Side-chain changes in a minibinder against an MmcB-related protein

The target is a DNA repair protein MmcB-related protein from Alphaproteobacteria.

Target sequence: MGYAPLAEVTLPNGRRADLMALGRKGDIIIVEVKSGLEDFRIDRKWPDYAPYCDGFYFAVAPYFPEGILPDEPGLIVADAFGGAVIREAPVAPLAPARRKALTLAFARLGAMRAAGVKADTL

Starting binder sequence: DEEEELTEEELEEEYEEMLRSESRYPSKREAVAAVAEILAARGADGDGGADLVYDEEYGVYVQRSFAARFREYRERRERFRRRRRRR

Here is the predicted structure of the unmutated complex.
């Protein structure tokens, strides 16, 4: 239907994405979820996700002070009942070879998890 | 009415106060799952346009199912800020 998500994905560079999602047209997004007080501080290494996605978003709780977030990433505000995309991420298209490799790895990780195989690494 | 600029510490305190008043806010794992479900409902060729409403006060498009709650969250934050300014 929409984006196919995987949670808690360890990327080849060692970073752990909260969400990685694959769209029907092959676009890949990564979302960093800021919830609770412990997530208030902004991870300054969020640009390290750029090699692994076409667009990067922060997703935050409704009360989160959006003004402390960097301006460049996309922004989602959500609760348990719904959400809003406040700002669309700028698109930085993956090179075709990288897209093919990441899509294959994403599909393999998803299939392993669906089969009950514990796997986190892309 | 330009708001007095709050420090990160003051914003953190505000956020903490608002979180404590919310009895059903999800854990990190639950928040991640909720965002995953929103993304799963959102298509590559769809912006969710049929279900989006424009919030003129905040200048953004919001899912219809979330619009009333979005405004309530924003108003509640403003009420907390007004009370803080009066202290």
């Amino acid at each position: 239907m929409g984006y196919a998500p995987l949670a808690e994905v360890t990327l080849p560079n060692g970073r752990r994405a909260d969400l990685m999602a694959l769209g029907r047209k092959g676009d890949i997004i990564i979302v960093e979820v800021k919830s609770g007080l412990e997530d208030f501080r902004i991870d300054r290494k969020w640009p390290d996700y750029a090699p692994y996605c076409d667009g990067f978003y922060f997703a935050v709780a409704p009360y989160f002070p959006e003004g402390i977030l960097p301006d460049e990433p996309g922004l989602i505000v959500a609760d348990a009942f719904g959400g809003a995309v406040i700002r669309e991420a700028p698109v930085a298209p993956l090179a075709p070879a990288r897209r093919k490799a990441l899509t294959l790895a994403f599909a393999r990780l998803g299939a392993m998890r669906a089969a009950g195989v514990k796997a986190d690494t892309l | 009415d330009e708001e007095e600029e709050l420090t990160e510490e003051e914003l953190e305190e505000e956020y903490e106060e608002m979180l404590r008043s919310e009895s059903r806010y999800p854990s990190k794992r639950e928040a991640v799952a909720a965002v995953a479900e929103i993304l799963a409902a959102r298509g590559a060729d769809g912006d969710g346009g049929a279900d989006l409403v424009y919030d003129e006060e905040y200048g953004v498009y919001v899912q219809r199912s979330f619009a009333a709650r979005f405004r309530e969250y924003r108003e509640r934050r403003e009420r907390f800020r007004r009370r803080r300014r009066r202290r």

All structures and outcomes here are computed, coming from comparisons of predicted interfaces rather than from measurements.

The first variant changes Val35 to Ala in the binder's second helix, where valine rests against the target's Leu19 and Ala59. Predicted affinity is about the same, and the starting binder remains the working design. Alanine only grazes those residues and the target's Val31, so the valine's extra nonpolar contact seems to matter little.

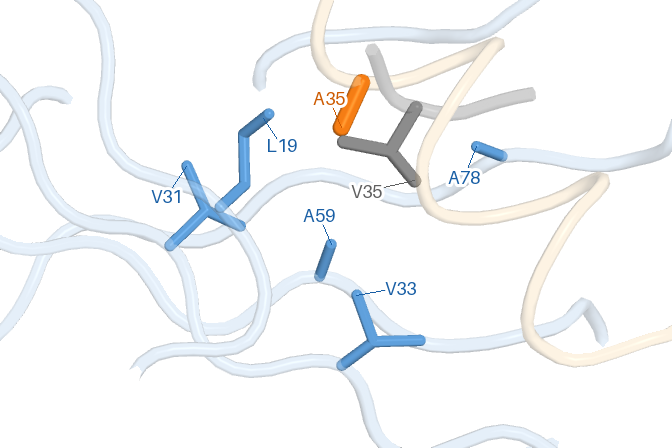
Val35 to Ala near target Leu19, Val31 and Ala59, with the old side chain gray, the new one orange and target residues blue. The close-ups each come from a single predicted structure, whose polar contacts are dashed; only those that persist from model to model count as bonds in the text.

The next variant combines Met18 to Leu, Tyr25 to Pro and Arg42 to Met. Met18, in the first helix, touches target Tyr63, and Tyr25, in a loop, lies against target Ala61 and Pro62. Arg42, in another loop, meets the target at Tyr3 through a backbone hydrogen bond, at Val85 through packing and at Glu88 through a salt bridge. Predicted affinity holds steady, and nothing is kept. Leucine preserves its contact, proline makes no lasting one, and methionine retains only Val85. A new backbone bond between binder Tyr61 and target Val85 may offset the losses.

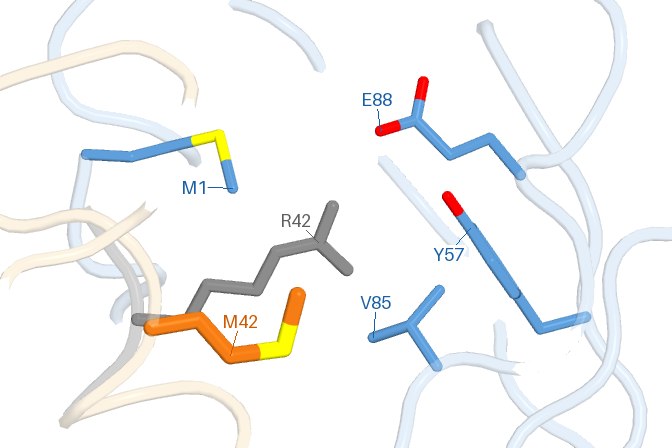
Arg42 to Met, with target Tyr57, Val85 and Glu88.

In the third helix, Phe66 changes to Trp and Arg77 to Lys. Phe66 covers the target's Val77, Asp79 and Gly82 through Ala84, while Arg77 bonds to the backbone of target Phe64 and pairs with target Glu66. The pair leaves predicted affinity essentially unchanged and is set aside. Tryptophan spreads farther and hydrogen bonds to Asp79 and the Gly82 backbone, and lysine keeps only the salt bridge. Binder Tyr73 loses its hold on Asp79, so the tryptophan may largely be taking over a neighbor's contacts.

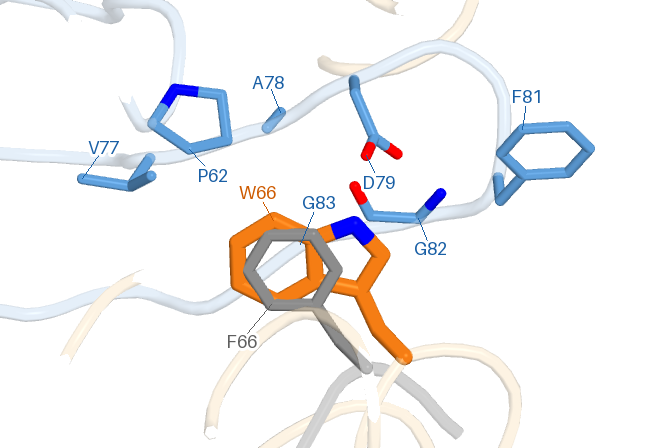
Phe66 to Trp, with target Val77, Asp79, Phe81 and Gly82.

Leu11, which touches target Pro65 from the first helix, changes to Tyr, together with Arg42 to Met at the salt bridge with target Glu88. Again predicted affinity hardly moves, and the working design stands. Tyrosine also reaches target Phe40, Gly67 and Ile68, while methionine lies against target Tyr3 and Val85 without arginine's polar bonds. Either the effects cancel or both positions are tolerant.

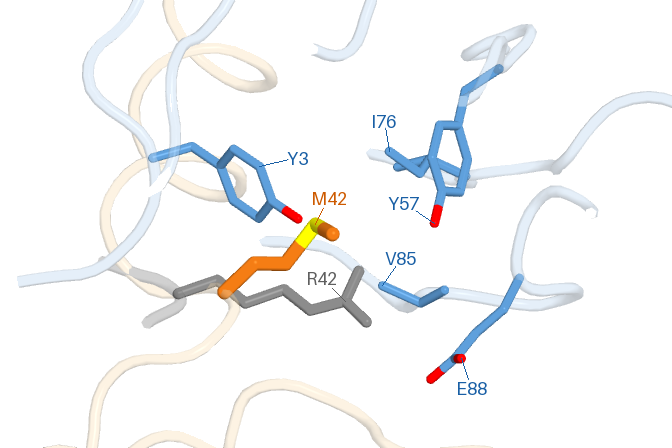
Arg42 to Met, with target Tyr3, Val85 and Glu88.

Next come Met18 to Lys and Val62 to Trp. The methionine lies on target Tyr63, and the valine, in the binder's second strand, on target Ala84. Predicted affinity is lower, so both are dropped. Lysine has no stable contact. Tryptophan extends to target Ile86, but binder Phe70 loses that residue and binder Gln63 loses a bond to the backbone of target Gly83. A charge in place of a nonpolar contact, or crowding at the strand, could be responsible.

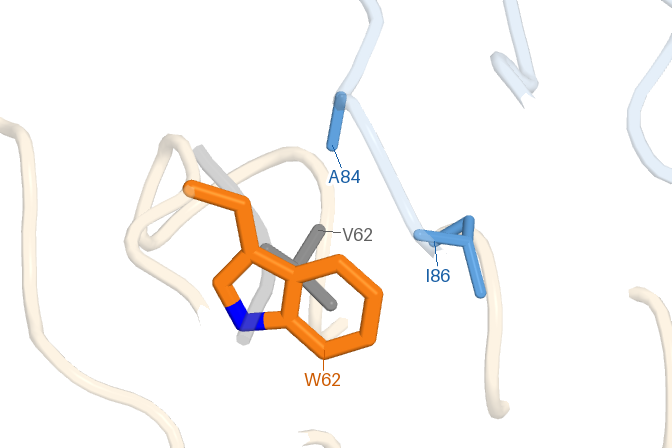
Val62 to Trp, with target Ala84 and Ile86.

Tyr73 to Met is tried alone. From the third helix, this tyrosine touches target Pro62, Tyr63 and Asp79, hydrogen bonding to the last. There is no real difference in predicted affinity, and tyrosine stays. Methionine keeps Pro62 and Tyr63 but gives up Asp79, which suggests that the hydroxyl's bond is dispensable here.

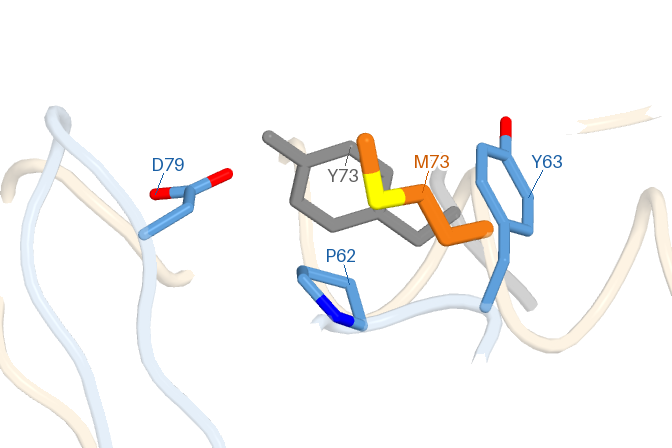
Tyr73 to Met, with target Pro62, Tyr63 and Asp79.

Glu37, a second-helix residue with no lasting target contact, changes to Arg. Predicted affinity is higher, and this variant becomes the working design. Arginine hydrogen bonds to the backbone of target Ala80. A backbone carbonyl needs a donor, which glutamate normally cannot supply and arginine can. That probably explains the gain, which belongs to this single change.

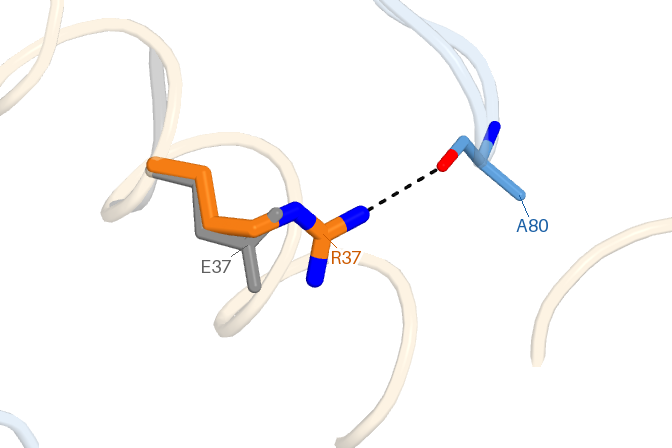
Glu37 to Arg, with target Ala80.

The following variant pairs Glu16 to Val with Phe66 to Ile. Glu16 leans on target Leu37 from the first helix, and Phe66 covers the target patch from Val77 to Ala84. The result is lower predicted affinity, and neither is retained. Valine loses Leu37, isoleucine merely brushes target Tyr63, and the binder shifts on the target. Glycines leave a surface open to a flat ring, so losing the aromatic over target Gly82 and Gly83 is a plausible cause, though valine may contribute.

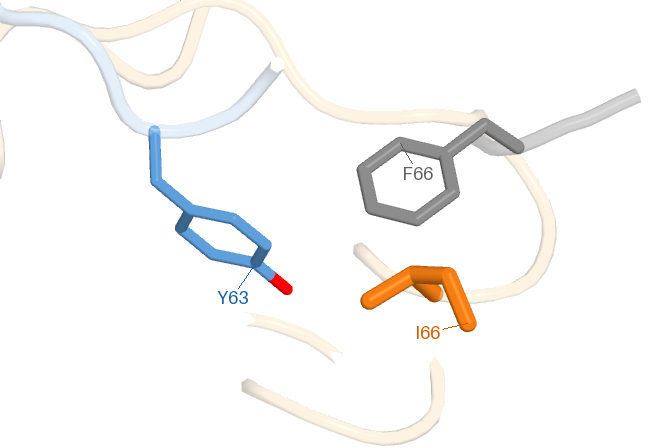
Phe66 to Ile near target Tyr63, with the old binder superimposed on the new pose.

Now Leu11 changes to Gly and Ala36 to Leu. Leu11 touches target Pro65, and Ala36, in the second helix, sits against target Pro5 and Leu19. Predicted affinity stays level, so the working design is unaltered. Glycine scarcely reaches the target, while the new leucine keeps alanine's partners. Position 11 appears to contribute little, unless the larger residue at 36 compensates.

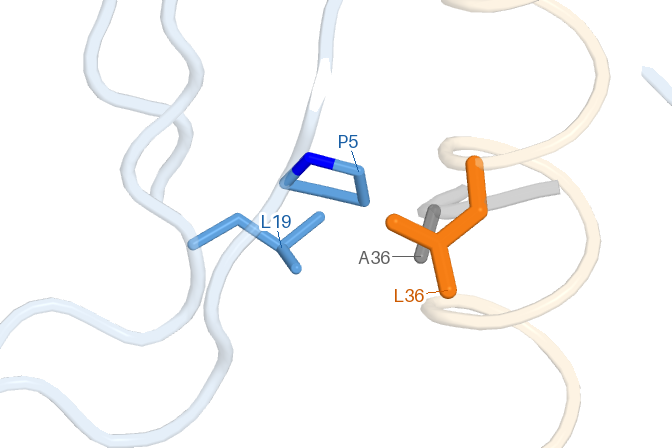
Ala36 to Leu, with target Pro5 and Leu19.

Another variant joins Glu16 to Leu, beside target Leu37, with Tyr73 to Ile, where the ring touches target Pro62 and Tyr63 and bonds to Asp79. Predicted affinity comes out lower, and the variant is discarded. Leucine still touches Leu37, and isoleucine keeps everything but Asp79. Methionine lost that same bond without penalty, so the contacts do not explain the result. Isoleucine's branched shape or the loss of glutamate could matter.

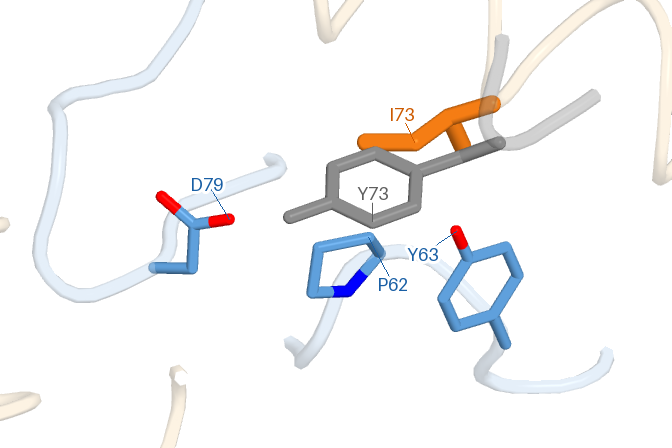
Tyr73 to Ile, with target Pro62, Tyr63 and Asp79.

Leu11 to Met is then combined with Val60 to Tyr. The leucine touches target Pro65, and the valine, in the second strand, touches target Ile86. This variant has lower predicted affinity and is not adopted. Methionine adds target Phe40, Gly67 and Ile68, and tyrosine remains on Ile86. Since position 11 has tolerated both tyrosine and glycine, suspicion falls on the bulk at 60, although that change is not isolated.

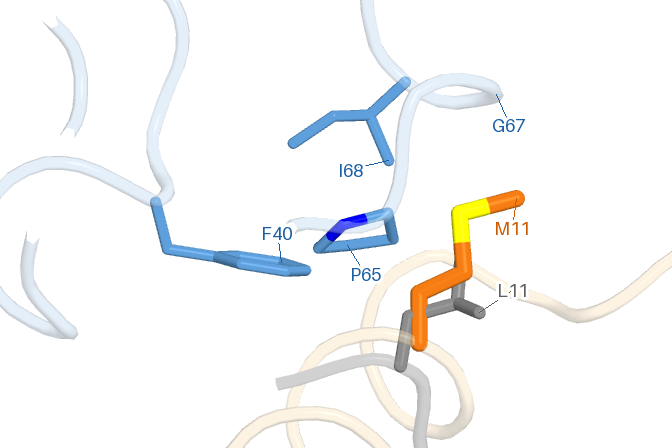
Leu11 to Met, with target Phe40, Pro65, Gly67 and Ile68.

Glu12, which lies against target Phe40 in the binder's first helix, changes to Leu. Predicted affinity is much as before, and glutamate stays. Leucine touches the same ring, so the carbon portion of glutamate probably already provides what this contact can offer.

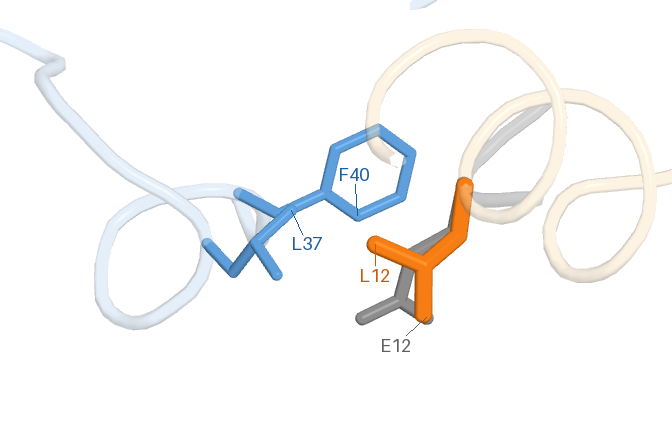
Glu12 to Leu, with target Leu37 and Phe40.

Glu12 to Leu returns with Tyr15 to Arg and Val35 to Phe. Glu12 touches target Phe40, and Val35 touches target Leu19 and Ala59. Tyr15, in the first helix, nestles among the target's Gly36, Leu37, Phe40, Tyr63, Phe64 and Pro65. Together they give lower predicted affinity, and none is kept. Leucine loses its contact, arginine holds only Leu37, and phenylalanine trades Leu19 for target Val33, Val60 and Ala78. Replacing a ring with a charge in a nonpolar pocket is the likeliest cost, though bulk at 35 may add to it.

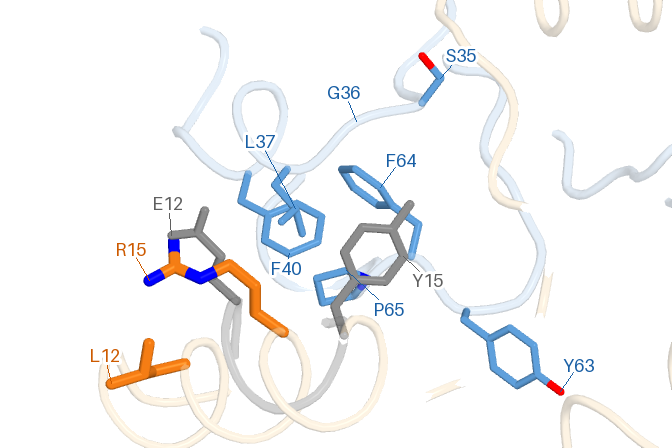
Tyr15 to Arg and Glu12 to Leu, with target Leu37, Phe40, Tyr63, Phe64 and Pro65.

Next, Ala31 changes to Val and Asp45 to Gly. Ala31, in the second helix, only skims target Val33 and Ser35, and Asp45, in a loop, has no regular target partner. Predicted affinity is higher, and both enter the working design. Valine now sits against Val33, and binder Tyr25 gains contact with target Ala61 and Pro62, including a backbone hydrogen bond. Filling a small nonpolar gap is a reasonable explanation, but glycine, though still away from the target, could help by loosening its loop.

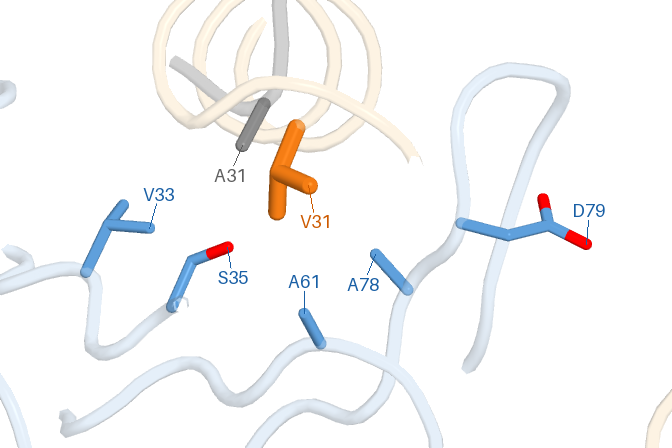
Ala31 to Val, with target Val33, Ser35 and Ala61.

Glu12 to Leu is tried on this new background, where glutamate still touches target Phe40. Predicted affinity shows no appreciable change, and the leucine is left out. It keeps the Phe40 contact, reinforcing the inference that a more hydrophobic residue adds little here.

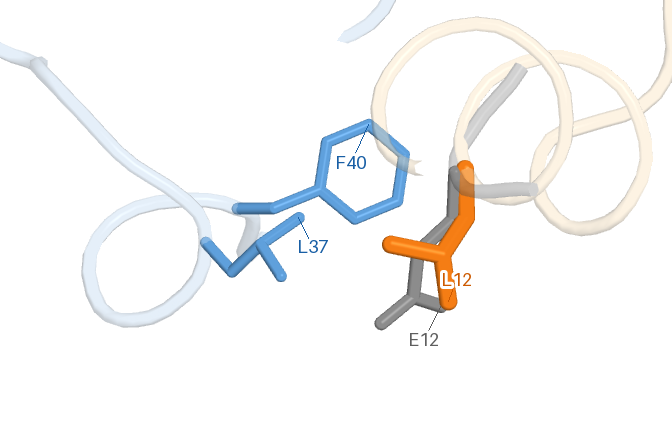
Glu12 to Leu, shown with target Leu37 and Phe40.

The next variant carries Met18 to Leu, Ile38 to Val and Leu52 to Phe. Met18 touches target Tyr63, Ile38 in the second helix touches target Gly83, and Leu52 in the first strand has no steady contact. With these, predicted affinity is higher, and all three are carried forward. The new residues have the same partners as the old, but binder Gln63 now bonds to the Gly83 backbone and binder Val35 regains target Ala59. The smaller valine may let the strand settle closer, though no one change can be credited.

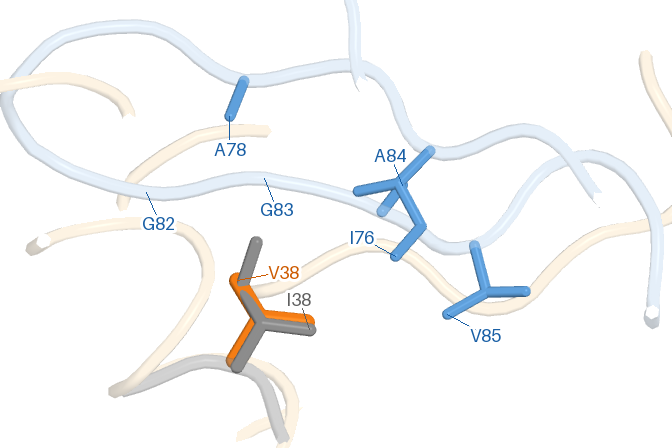
Ile38 to Val, with target Gly82, Gly83 and Ala84.

Tyr15 to Phe is paired with Gln63 to Met. Tyr15 fills its pocket and hydrogen bonds to the backbone of target Gly36, while Gln63, in the second strand, bonds to target Gly83 through both backbone and side chain. Predicted affinity is lower, so the working design stands. Phenylalanine stays in the pocket but loses the bond and target Tyr63. Methionine touches target Gly82 and keeps only the backbone bond. The loss of either side-chain hydrogen bond could underlie the decline.

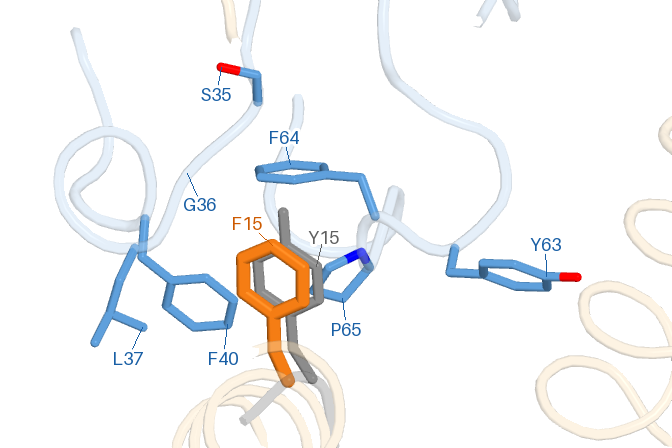
Tyr15 to Phe, with target Gly36, Leu37, Tyr63, Phe64 and Pro65.

In the first helix, Leu11 changes to Phe and Glu16 to Asp. Leu11 touches target Phe40 and Pro65, and Glu16 touches target Leu37. The pair yields lower predicted affinity and is dropped. Phenylalanine adds target Ile68, but the shorter aspartate loses Leu37. Every variant replacing Glu16 has fared worse, always alongside another change. Since leucine kept the contact, reach alone cannot be the reason, and glutamate's combination of length and charge may matter.

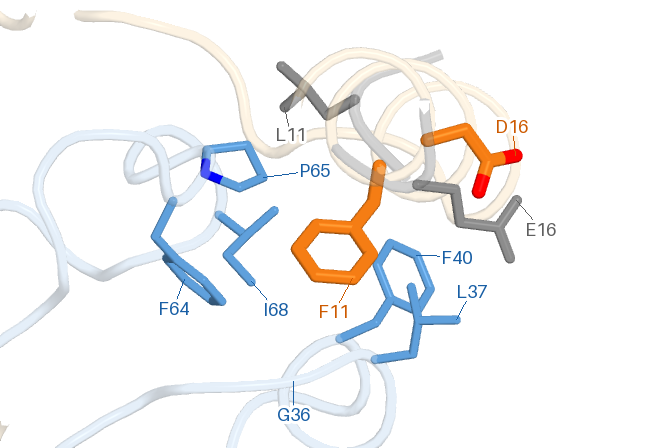
Leu11 to Phe and Glu16 to Asp, with target Leu37, Phe40, Pro65 and Ile68.

Tyr15 to Phe, at the pocket beside target Gly36, now comes with Lys28 to Arg and Val32 to Glu in the second helix. Lys28 touches target Val33, bonds to its backbone and pairs with target Asp39, while Val32 rests on target Leu19 and Val33. Predicted affinity is about equal, and the changes are not taken up. Phenylalanine keeps the pocket contacts without the hydrogen bond. Arginine adds a salt bridge to target Asp18, perhaps balancing the glutamate, which keeps valine's partners but sits near the like charges of target Glu8 and Asp18. The tolerance of Phe15 here points tentatively to Gln63 as the earlier loss.

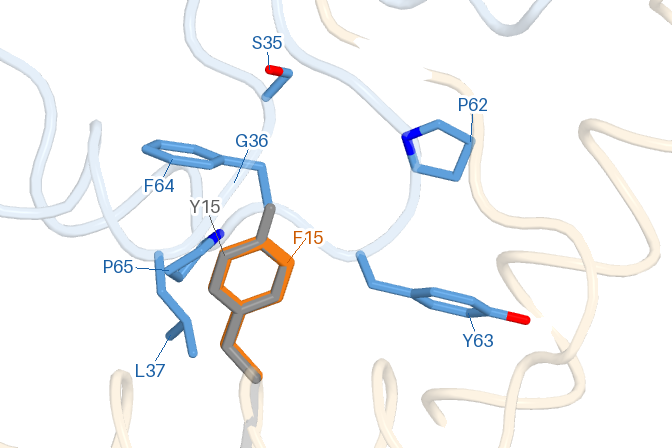
Tyr15 to Phe, with target Gly36, Leu37, Tyr63 and Phe64.

The best design overall carries Met18 to Leu, Ala31 to Val, Glu37 to Arg, Ile38 to Val, Asp45 to Gly and Leu52 to Phe. Its predicted affinity is far higher than the starting binder's, and its interface is modelled with confidence.

Final binder sequence: DEEEELTEEELEEEYEELLRSESRYPSKREVVAAVARVLAARGAGGDGGADFVYDEEYGVYVQRSFAARFREYRERRERFRRRRRRR

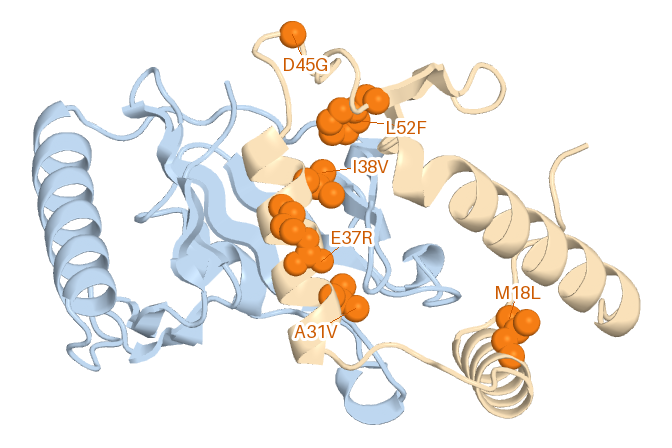
The final complex, with the target pale blue, the binder pale orange and side chains that differ from the start as orange spheres.

Against this target, the predictions favor aromatic rings at binder position 15, in the pocket lined by target Leu37, Tyr63, Phe64 and Pro65, and at 66, over target Gly82 and Gly83. They favor modest nonpolar residues at 18 against target Tyr63, at 31 against target Val33 and at 38 against target Gly83. The preferred polar contacts reach the target's backbone, from Arg37 to Ala80, the only gain traced to a single change, and probably from Gln63 to Gly83. Glutamate is the safest choice at 16, while positions 11, 12 and 42 appear forgiving.

The predictions disfavor positive charges at 15 and 18, isoleucine at 66 or 73, and large aromatics at 35, 60 and 62, although each of these warnings comes from a variant with several changes. Overall they favor a close fit and hydrogen bonds to exposed backbone over added bulk.